How does a small protein take hold of a site that offers the polar backbone edge of a beta strand beside a helix bearing both greasy and polar side chains? That is the problem posed by our target, an MMB_0454 family protein from Mycoplasmopsis.

Target sequence: MNILSLNCGLNQIVNIHENAFLNIIDSAIKKHKNIKLISVPKIIFADDQSNISIFLNVKLKSLNKNLINSIQDLQNDLEDLINSTIGIKPTNIQIACLGLV

Starting minibinder, 77 residues: GTYTIDLSKVKDYKGNPLISSTVEVDKDEDEDVEVIIGKYKVIVDLEEDENGEKYAFVTVRDKETGETYFLLMPLPN

Backbone model:
């Protein structure tokens, strides 16, 4: 079962399912107009349910003279959104840029 | 001191590592570290956020296809 389990204090456990992360990723991608997600994101849940890693495959809609910064901006946005949601930073975020649309 | 950056964490679409080696980066390194491993150009950039937490941005470019893989990973302090 693909869930993340968080201890939120006051003896409460919050379970966060894969769909919540897919929604976060979709929201972040929409802010990045030159980047197109070309497959369903792959989310790896730690065996102890403590954290996640994210793998995205993307293409660019047009050549951007600063590709590295564009992808790093998306990585930073994803990290910030996930951290704001679950209170921890994901183990890693990988983005594969496979060329132009 | 150095960080040891495990390049095997960068995966292709099938989940296979692109490169099975490491890069050693000085913890105080201010510039990008570039290395060529076979057909891959690897760039490691160490960053620190506003809270003092450290990260590696790893870029792996396949020079034959132009496909580029970007990994963001937190580093220990």
């Amino acid at each position: 079962m693909n869930i993340l389990s968080l201890n939120c204090g006051l003896n409460q456990i919050v379970n966060i399912h894969e769909n919540a992360f897919l929604n976060i990723i979709d929201s972040a991608i929409k802010k990045h107009k030159n980047i197109k997600l070309i497959s369903v994101p792959k989310i790896i849940f730690a065996d102890d349910q403590s954290n996640i890693s994210i793998f995205l495959n993307v293409k660019l809609k047009s050549l951007n003279k600063n590709l590295i910064n564009s992808i790093q901006d998306l990585q930073n946005d994803l990290e910030d959104l996930i951290n704001s949601t679950i209170g921890i930073k994901p183990t890693n975020i990988q983005i594969a840029c496979l060329g132009l649309v | 001191g150095t960080y040891t950056i495990d390049l095997s964490k960068v995966k292709d679409y099938k989940g296979n590592p692109l490169i099975s080696s490491t890069v050693e980066v000085d913890k105080d390194e201010d510039e990008d570290v570039e290395v060529i491993i076979g057909k891959y150009k690897v760039i490691v950039d160490l960053e620190e956020d506003e809270n003092g937490e450290k990260y590696a941005f790893v870029t792996v470019r396949d020079k034959e296809t132009g496909e580029t893989y970007f990994l963001l990973m937190p580093l220990p302090n």

All structures and binding effects here are model predictions, and experiments might show otherwise.

At the outset, the binder's sixth strand pairs with the target's strand: Thr68, Phe70 and Leu72 make backbone hydrogen bonds to target Cys97, Ile95 and Ile93. Phe70 also rests against Leu67, Ile68 and Ile71 of the target's helix. Every substitution is made in the binder, on the running best.

Q: Tighter or looser binding with isoleucine in place of Pro74, on the sixth strand?

A: Far tighter, by prediction. Proline rests on target Thr91, whereas isoleucine lies against target Lys89 and makes a backbone hydrogen bond to target Thr91. Proline lacks an amide hydrogen, so a strand-favoring residue plausibly suits this pairing better. This becomes the running best.

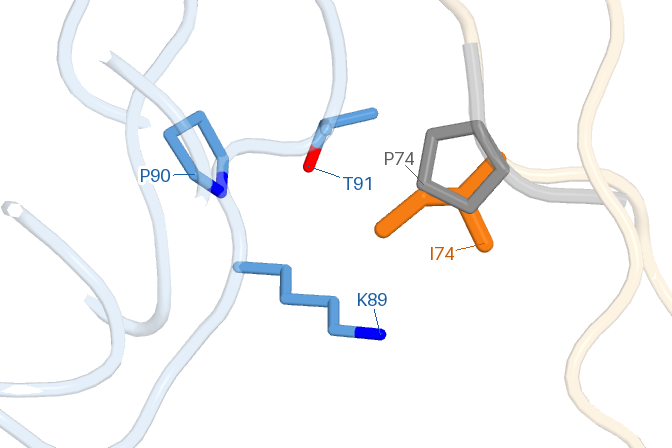
Isoleucine (orange) in place of Pro74 (gray), with target Lys89, Pro90 and Thr91 in blue. These views use one predicted model apiece and draw its polar contacts as dashes; the text goes by what most predictions agree on, which may be fewer bonds.

Q: Does the variant with leucine in place of Glu67, threonine in place of Phe70 and tryptophan in place of Ile74 lose affinity?

A: Yes, predicted affinity falls sharply. No reliable bound arrangement emerges, so we cannot compare contacts. Threonine probably covers the target's hydrophobic patch poorly, but any of these sixth-strand changes could be responsible.

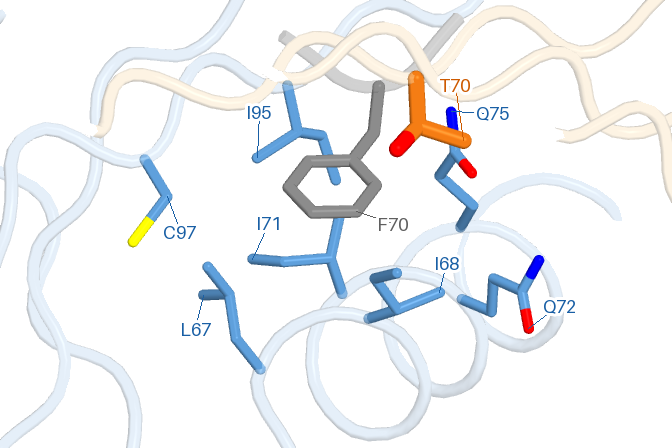
Threonine in place of Phe70, with target Leu67, Ile68 and Ile71.

Q: Where does a variant land with glutamate in place of loop residue Tyr13, serine in place of Phe70 and proline in place of Ile74?

A: Far below the running best in predicted binding, again without a dependable pose. Tyr13 only grazes target Asn57, so suspicion falls more on removing the ring at 70 and restoring proline, though neither is isolated here.

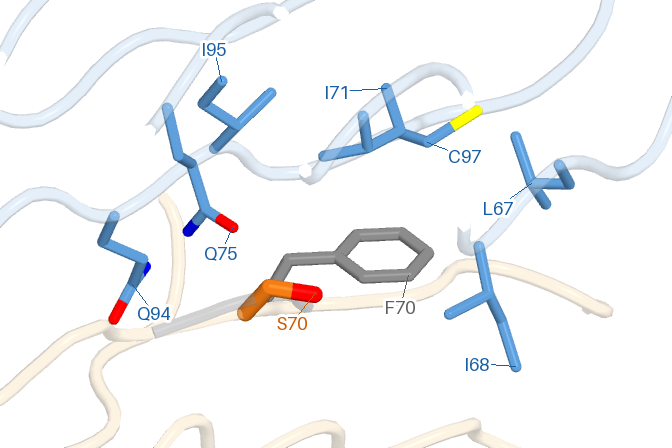
Serine in place of Phe70, overlaid on the earlier design's pose, with target Leu67, Ile68 and Ile71.

Q: In which direction does asparagine in place of Glu67 push binding?

A: Upward, the model predicts. Both side chains lean on target Leu98. Elsewhere, Lys9 gains a backbone hydrogen bond with target Gln94 and Thr59 meets target Ile68, while Phe70 and Ile74 lose backbone hydrogen bonds to target Gln75 and Thr91. This exchange does not clearly explain the gain. Asn67 is carried forward.

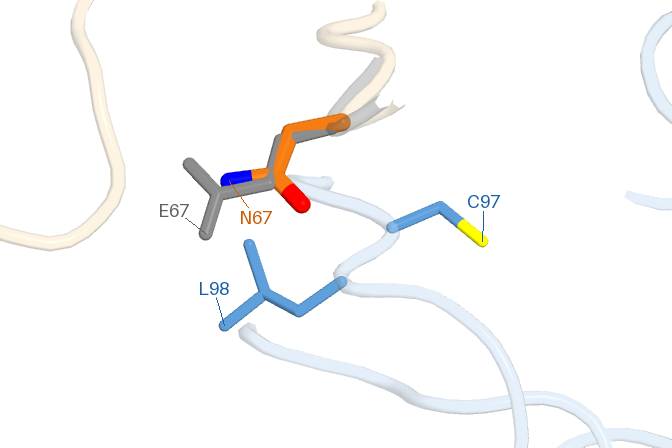
Asparagine in place of Glu67, with target Cys97 and Leu98.

Q: Tighter or looser with phenylalanine in place of Leu71, in the middle of the paired strand?

A: Much looser, as computed. Either residue lies across target Asn92 and Gln94. Phe57 picks up target Gln75, but the new Lys9 and Thr59 contacts vanish. Perhaps the rigid ring is too bulky to let the strands settle together.

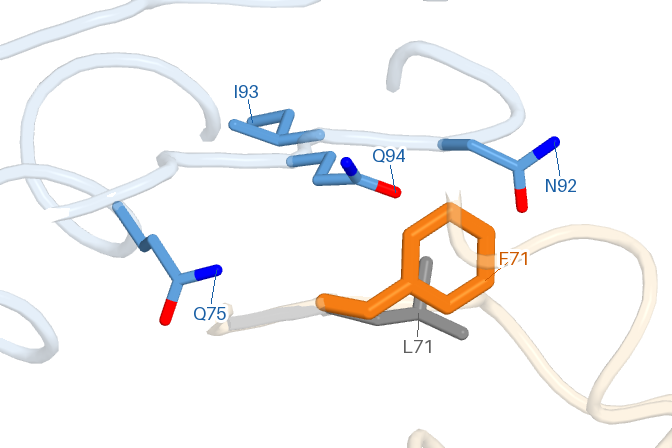
Phenylalanine in place of Leu71, with target Asn92, Ile93 and Gln94.

Q: Does glutamate in place of Lys14, in a loop, cost affinity?

A: Yes, predicted affinity is lost. The lysine has no lasting partner on the target, and glutamate merely brushes target Lys42. Phe70 and Ile74 regain their backbone bonds, while Lys9, Tyr13 and Thr59 let go of target Gln94, Leu98 and Ile68. The local contacts leave the loss unexplained.

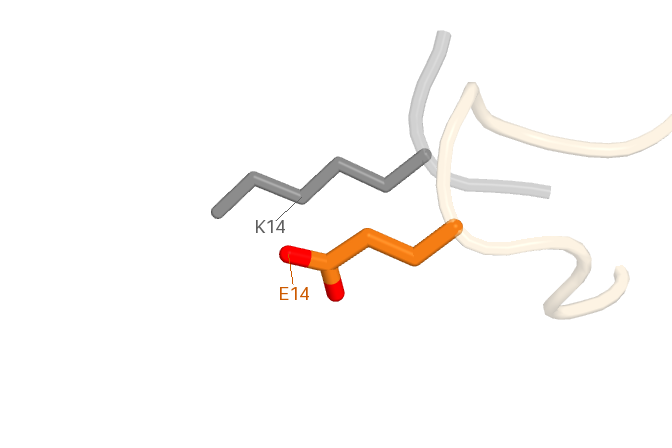
Glutamate in place of Lys14, with no target residue near enough to draw.

Q: Where does glutamine in place of Glu53, on the fifth strand, land relative to the running best?

A: Below it in predicted binding. Glutamate forms a salt bridge with target Lys89, which glutamine scarcely reaches. Other contacts shift as in the previous variant. Since the side chains are similar in size, the missing charge is the likely cause.

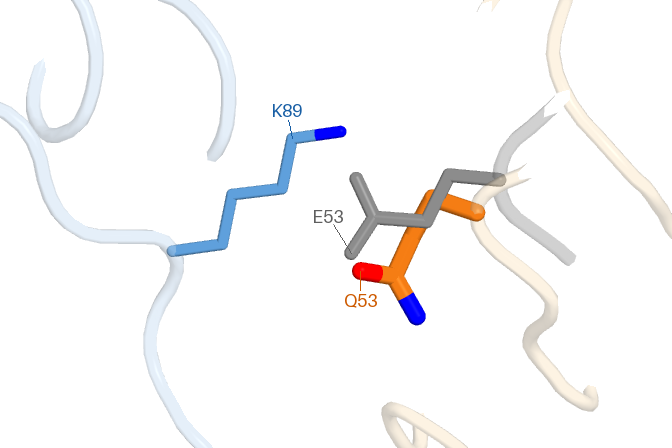
Glutamine in place of Glu53, with target Lys89.

Q: Which way does binding move with glutamate in place of loop residue Lys9, tyrosine in place of Phe70 and proline in place of Ile74?

A: Steeply downward in the model, which cannot place the binder with confidence. The original residues engage target Gln94, the hydrophobic patch and target Lys89, respectively. Proline's return and a hydroxyl in greasy surroundings are both reasonable suspects.

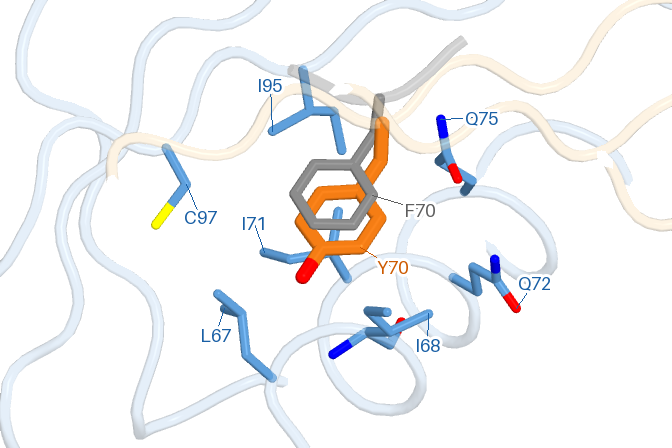
Tyrosine in place of Phe70, overlaid on the earlier design's pose, with target Leu67, Ile68 and Ile71.

Q: Tighter or looser with glutamate in place of Asp45, on the fourth strand?

A: Neither, really, by prediction. Aspartate makes no persistent contact, while the longer glutamate hydrogen-bonds to target Gln72, and Tyr55 meets target Lys89. An exposed hydrogen bond may only replace one with water. Asp45 stays.

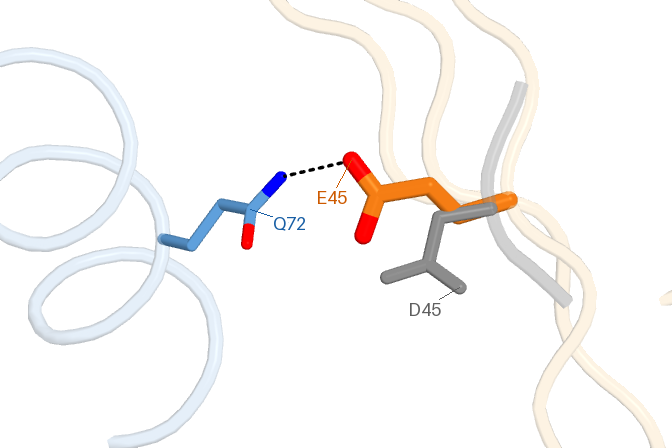
Glutamate in place of Asp45, with target Gln72.

Q: Is affinity lost with threonine in place of Val10, glutamine in place of Phe70 and valine in place of Ile74?

A: Yes, a large loss is predicted. Loop position 10 skims target Gln94 either way. Gln70 keeps the strand pairing and touches target Ile68 and Ile71, but no longer target Leu67. Val74 trades contact with target Lys89 for a backbone bond to target Thr91. Reduced hydrophobic burial is a plausible cause, though the substitutions cannot be separated.

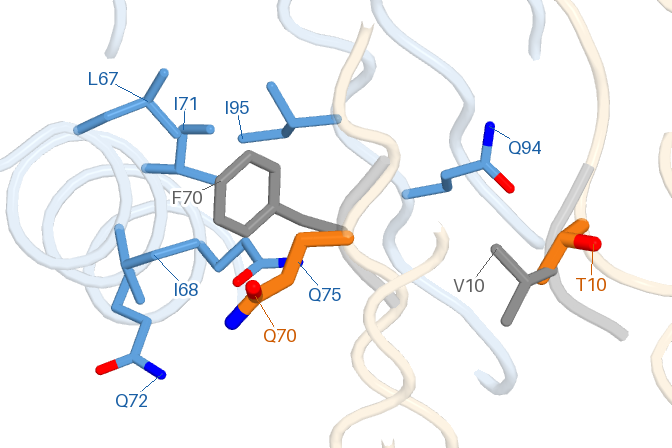
Glutamine in place of Phe70 and threonine in place of Val10, with target Leu67, Ile68, Ile71 and Gln94.

Q: Where do we land with glutamine in place of Glu53, tyrosine in place of Asn67 and tyrosine in place of Phe70?

A: Far below the running best in computed binding. Tyr67 still lies on target Leu98, but Gln53 gives up the salt bridge, and Tyr70 loses target Leu67 and Ile68 while keeping target Ile71. A poorly accommodated hydroxyl may add to the cost already seen for Gln53.

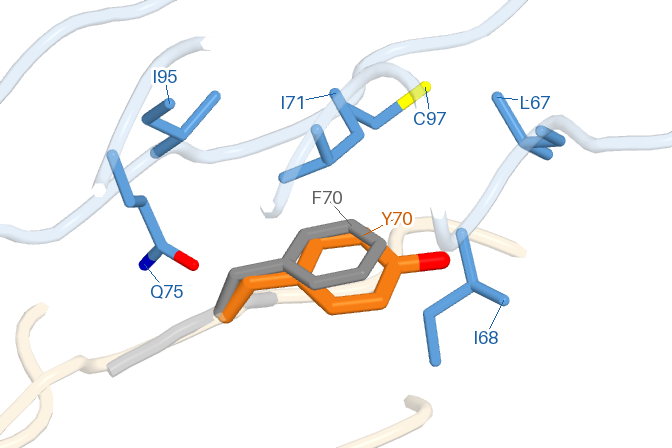
Tyrosine in place of Phe70, with target Leu67, Ile68, Ile71 and Gln75.

Q: In which direction do methionine in place of Lys11, tyrosine in place of Asp49 and glutamine in place of Phe57 push binding?

A: Nowhere much; predicted binding stays put. In the loop, Met11 keeps target Phe55 and Gln94 and adds target Ile44. On the fourth strand, Tyr49 exchanges a salt bridge with target Lys89 for packing there and a hydrogen bond to target Glu79. On the fifth, Gln57 largely withdraws from target Gln72. Gains and losses may cancel, and none of these substitutions is kept.

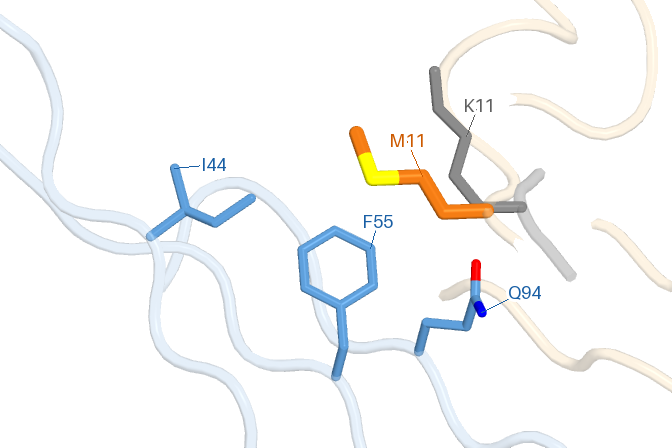
Methionine in place of Lys11, with target Ile44, Phe55 and Gln94.

Q: Tighter or looser with just asparagine in place of Phe57?

A: Neither, in the model. The ring rests on target Gln72, whereas asparagine only grazes target Gln72 and Gln75. Among other shifts, Tyr55 gains a hydrogen bond to target Glu79. The ring seems dispensable against this polar stretch of helix, but the running best stands.

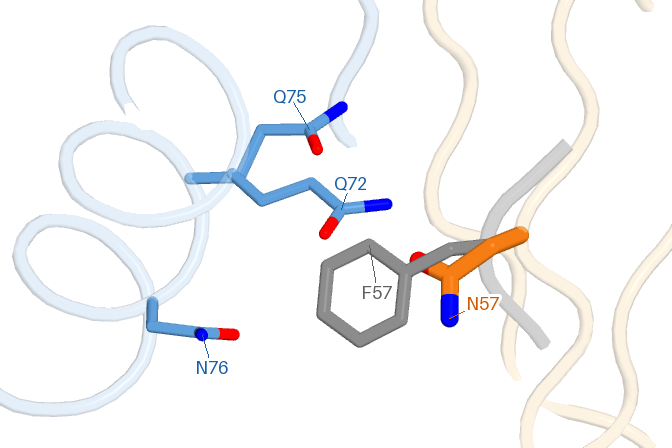
Asparagine in place of Phe57, with target Gln72, Gln75 and Asn76.

Q: Does the variant with glutamate in place of Lys9, leucine in place of Glu47 and glutamine in place of Glu53 lose affinity?

A: No, it gains predicted affinity. Position 9 swaps its backbone bond with target Gln94 for a hydrogen bond to target Asn92. Leu47, on the fourth strand, lightly touches target Gln72, where glutamate has no stable contact. Tyr55 bonds to target Glu79, and Phe57 takes over target Ile68 from Phe70. Gln53 again forfeits its salt bridge. Since that substitution hurts alone, the benefit presumably comes from the others or from the combination. All three are carried forward.

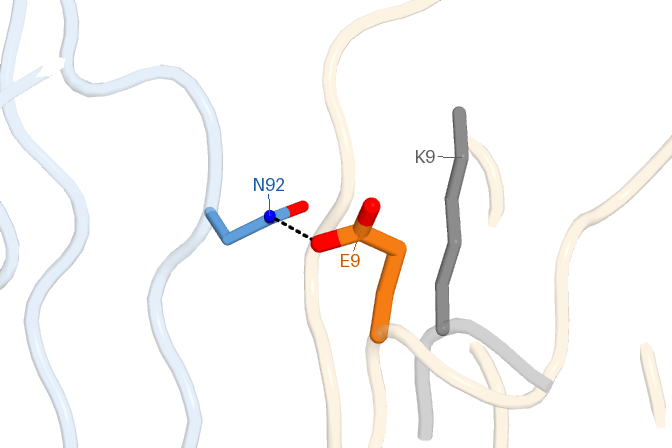
Glutamate in place of Lys9, with target Asn92.

Q: Where does tyrosine in place of Gln53 land relative to this running best?

A: On par in predicted binding. Tyrosine lies against target Lys89 more fully than glutamine does, but Asp49 loses its salt bridge to that lysine, perhaps offsetting the gain. Gln53 stays.

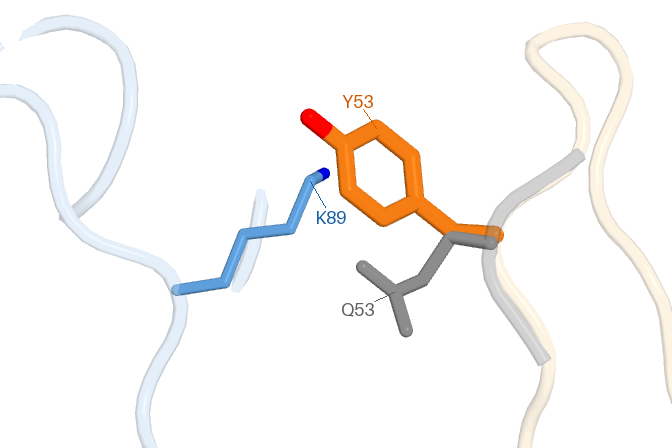
Tyrosine in place of Gln53, with target Lys89.

Q: Which way does tyrosine in place of Phe57 push binding?

A: Neither way, as computed. Tyrosine keeps target Gln72, adds packing and a hydrogen bond with target Gln75, and hands target Ile68 back to Phe70. The contacts seem redistributed to little effect, and Phe57 stays.

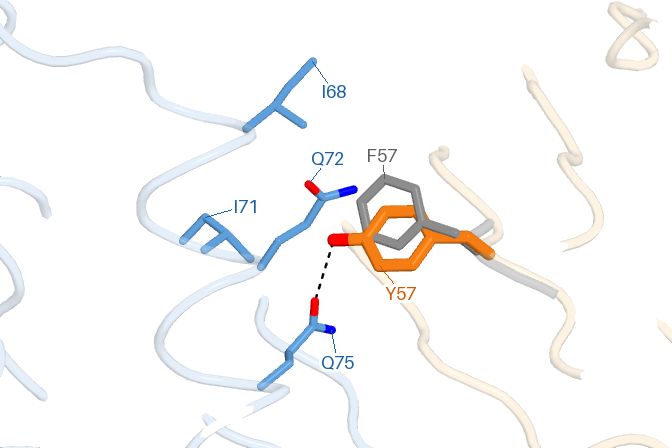
Tyrosine in place of Phe57, with target Ile68, Gln72 and Gln75.

The best design overall carries Glu9, Leu47, Gln53, Asn67 and Ile74. It is predicted to bind far better than the starting design, with a confidently modelled interface.

Final sequence: GTYTIDLSEVKDYKGNPLISSTVEVDKDEDEDVEVIIGKYKVIVDLLEDENGQKYAFVTVRDKETGNTYFLLMILPN

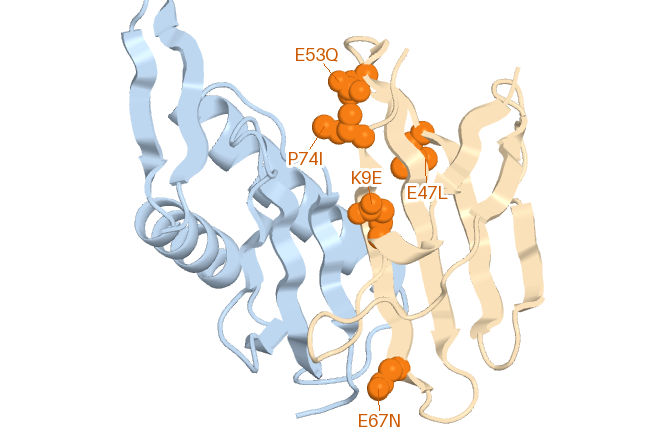
The final complex, with the target pale blue, the binder pale orange and side chains that differ from the start as orange spheres.

So what does this target want? The predictions favor a binder strand, positions 68 to 74, paired along the target's Thr91 to Cys97. They favor isoleucine over proline at 74, leucine over phenylalanine at 71, and asparagine over glutamate at 67. Phenylalanine at 70 appears to anchor the binder on the target's hydrophobic helix patch: every variant with a more polar residue there fares far worse, although each carries other substitutions too.

Around that core, the favored design has Lys11 against target Phe55, Asp49 bridging to target Lys89, and Glu9 and Tyr55 hydrogen-bonded to target Asn92 and Glu79. Position 57 tolerates either a ring or an amide, and extra hydrogen bonds from 45 or 57 bring no clear predicted gain. The predictions argue against glutamate at 14, against glutamine at 53 on its own, and above all against putting proline at 74, added bulk at 71 or polarity at 70 into the paired strand.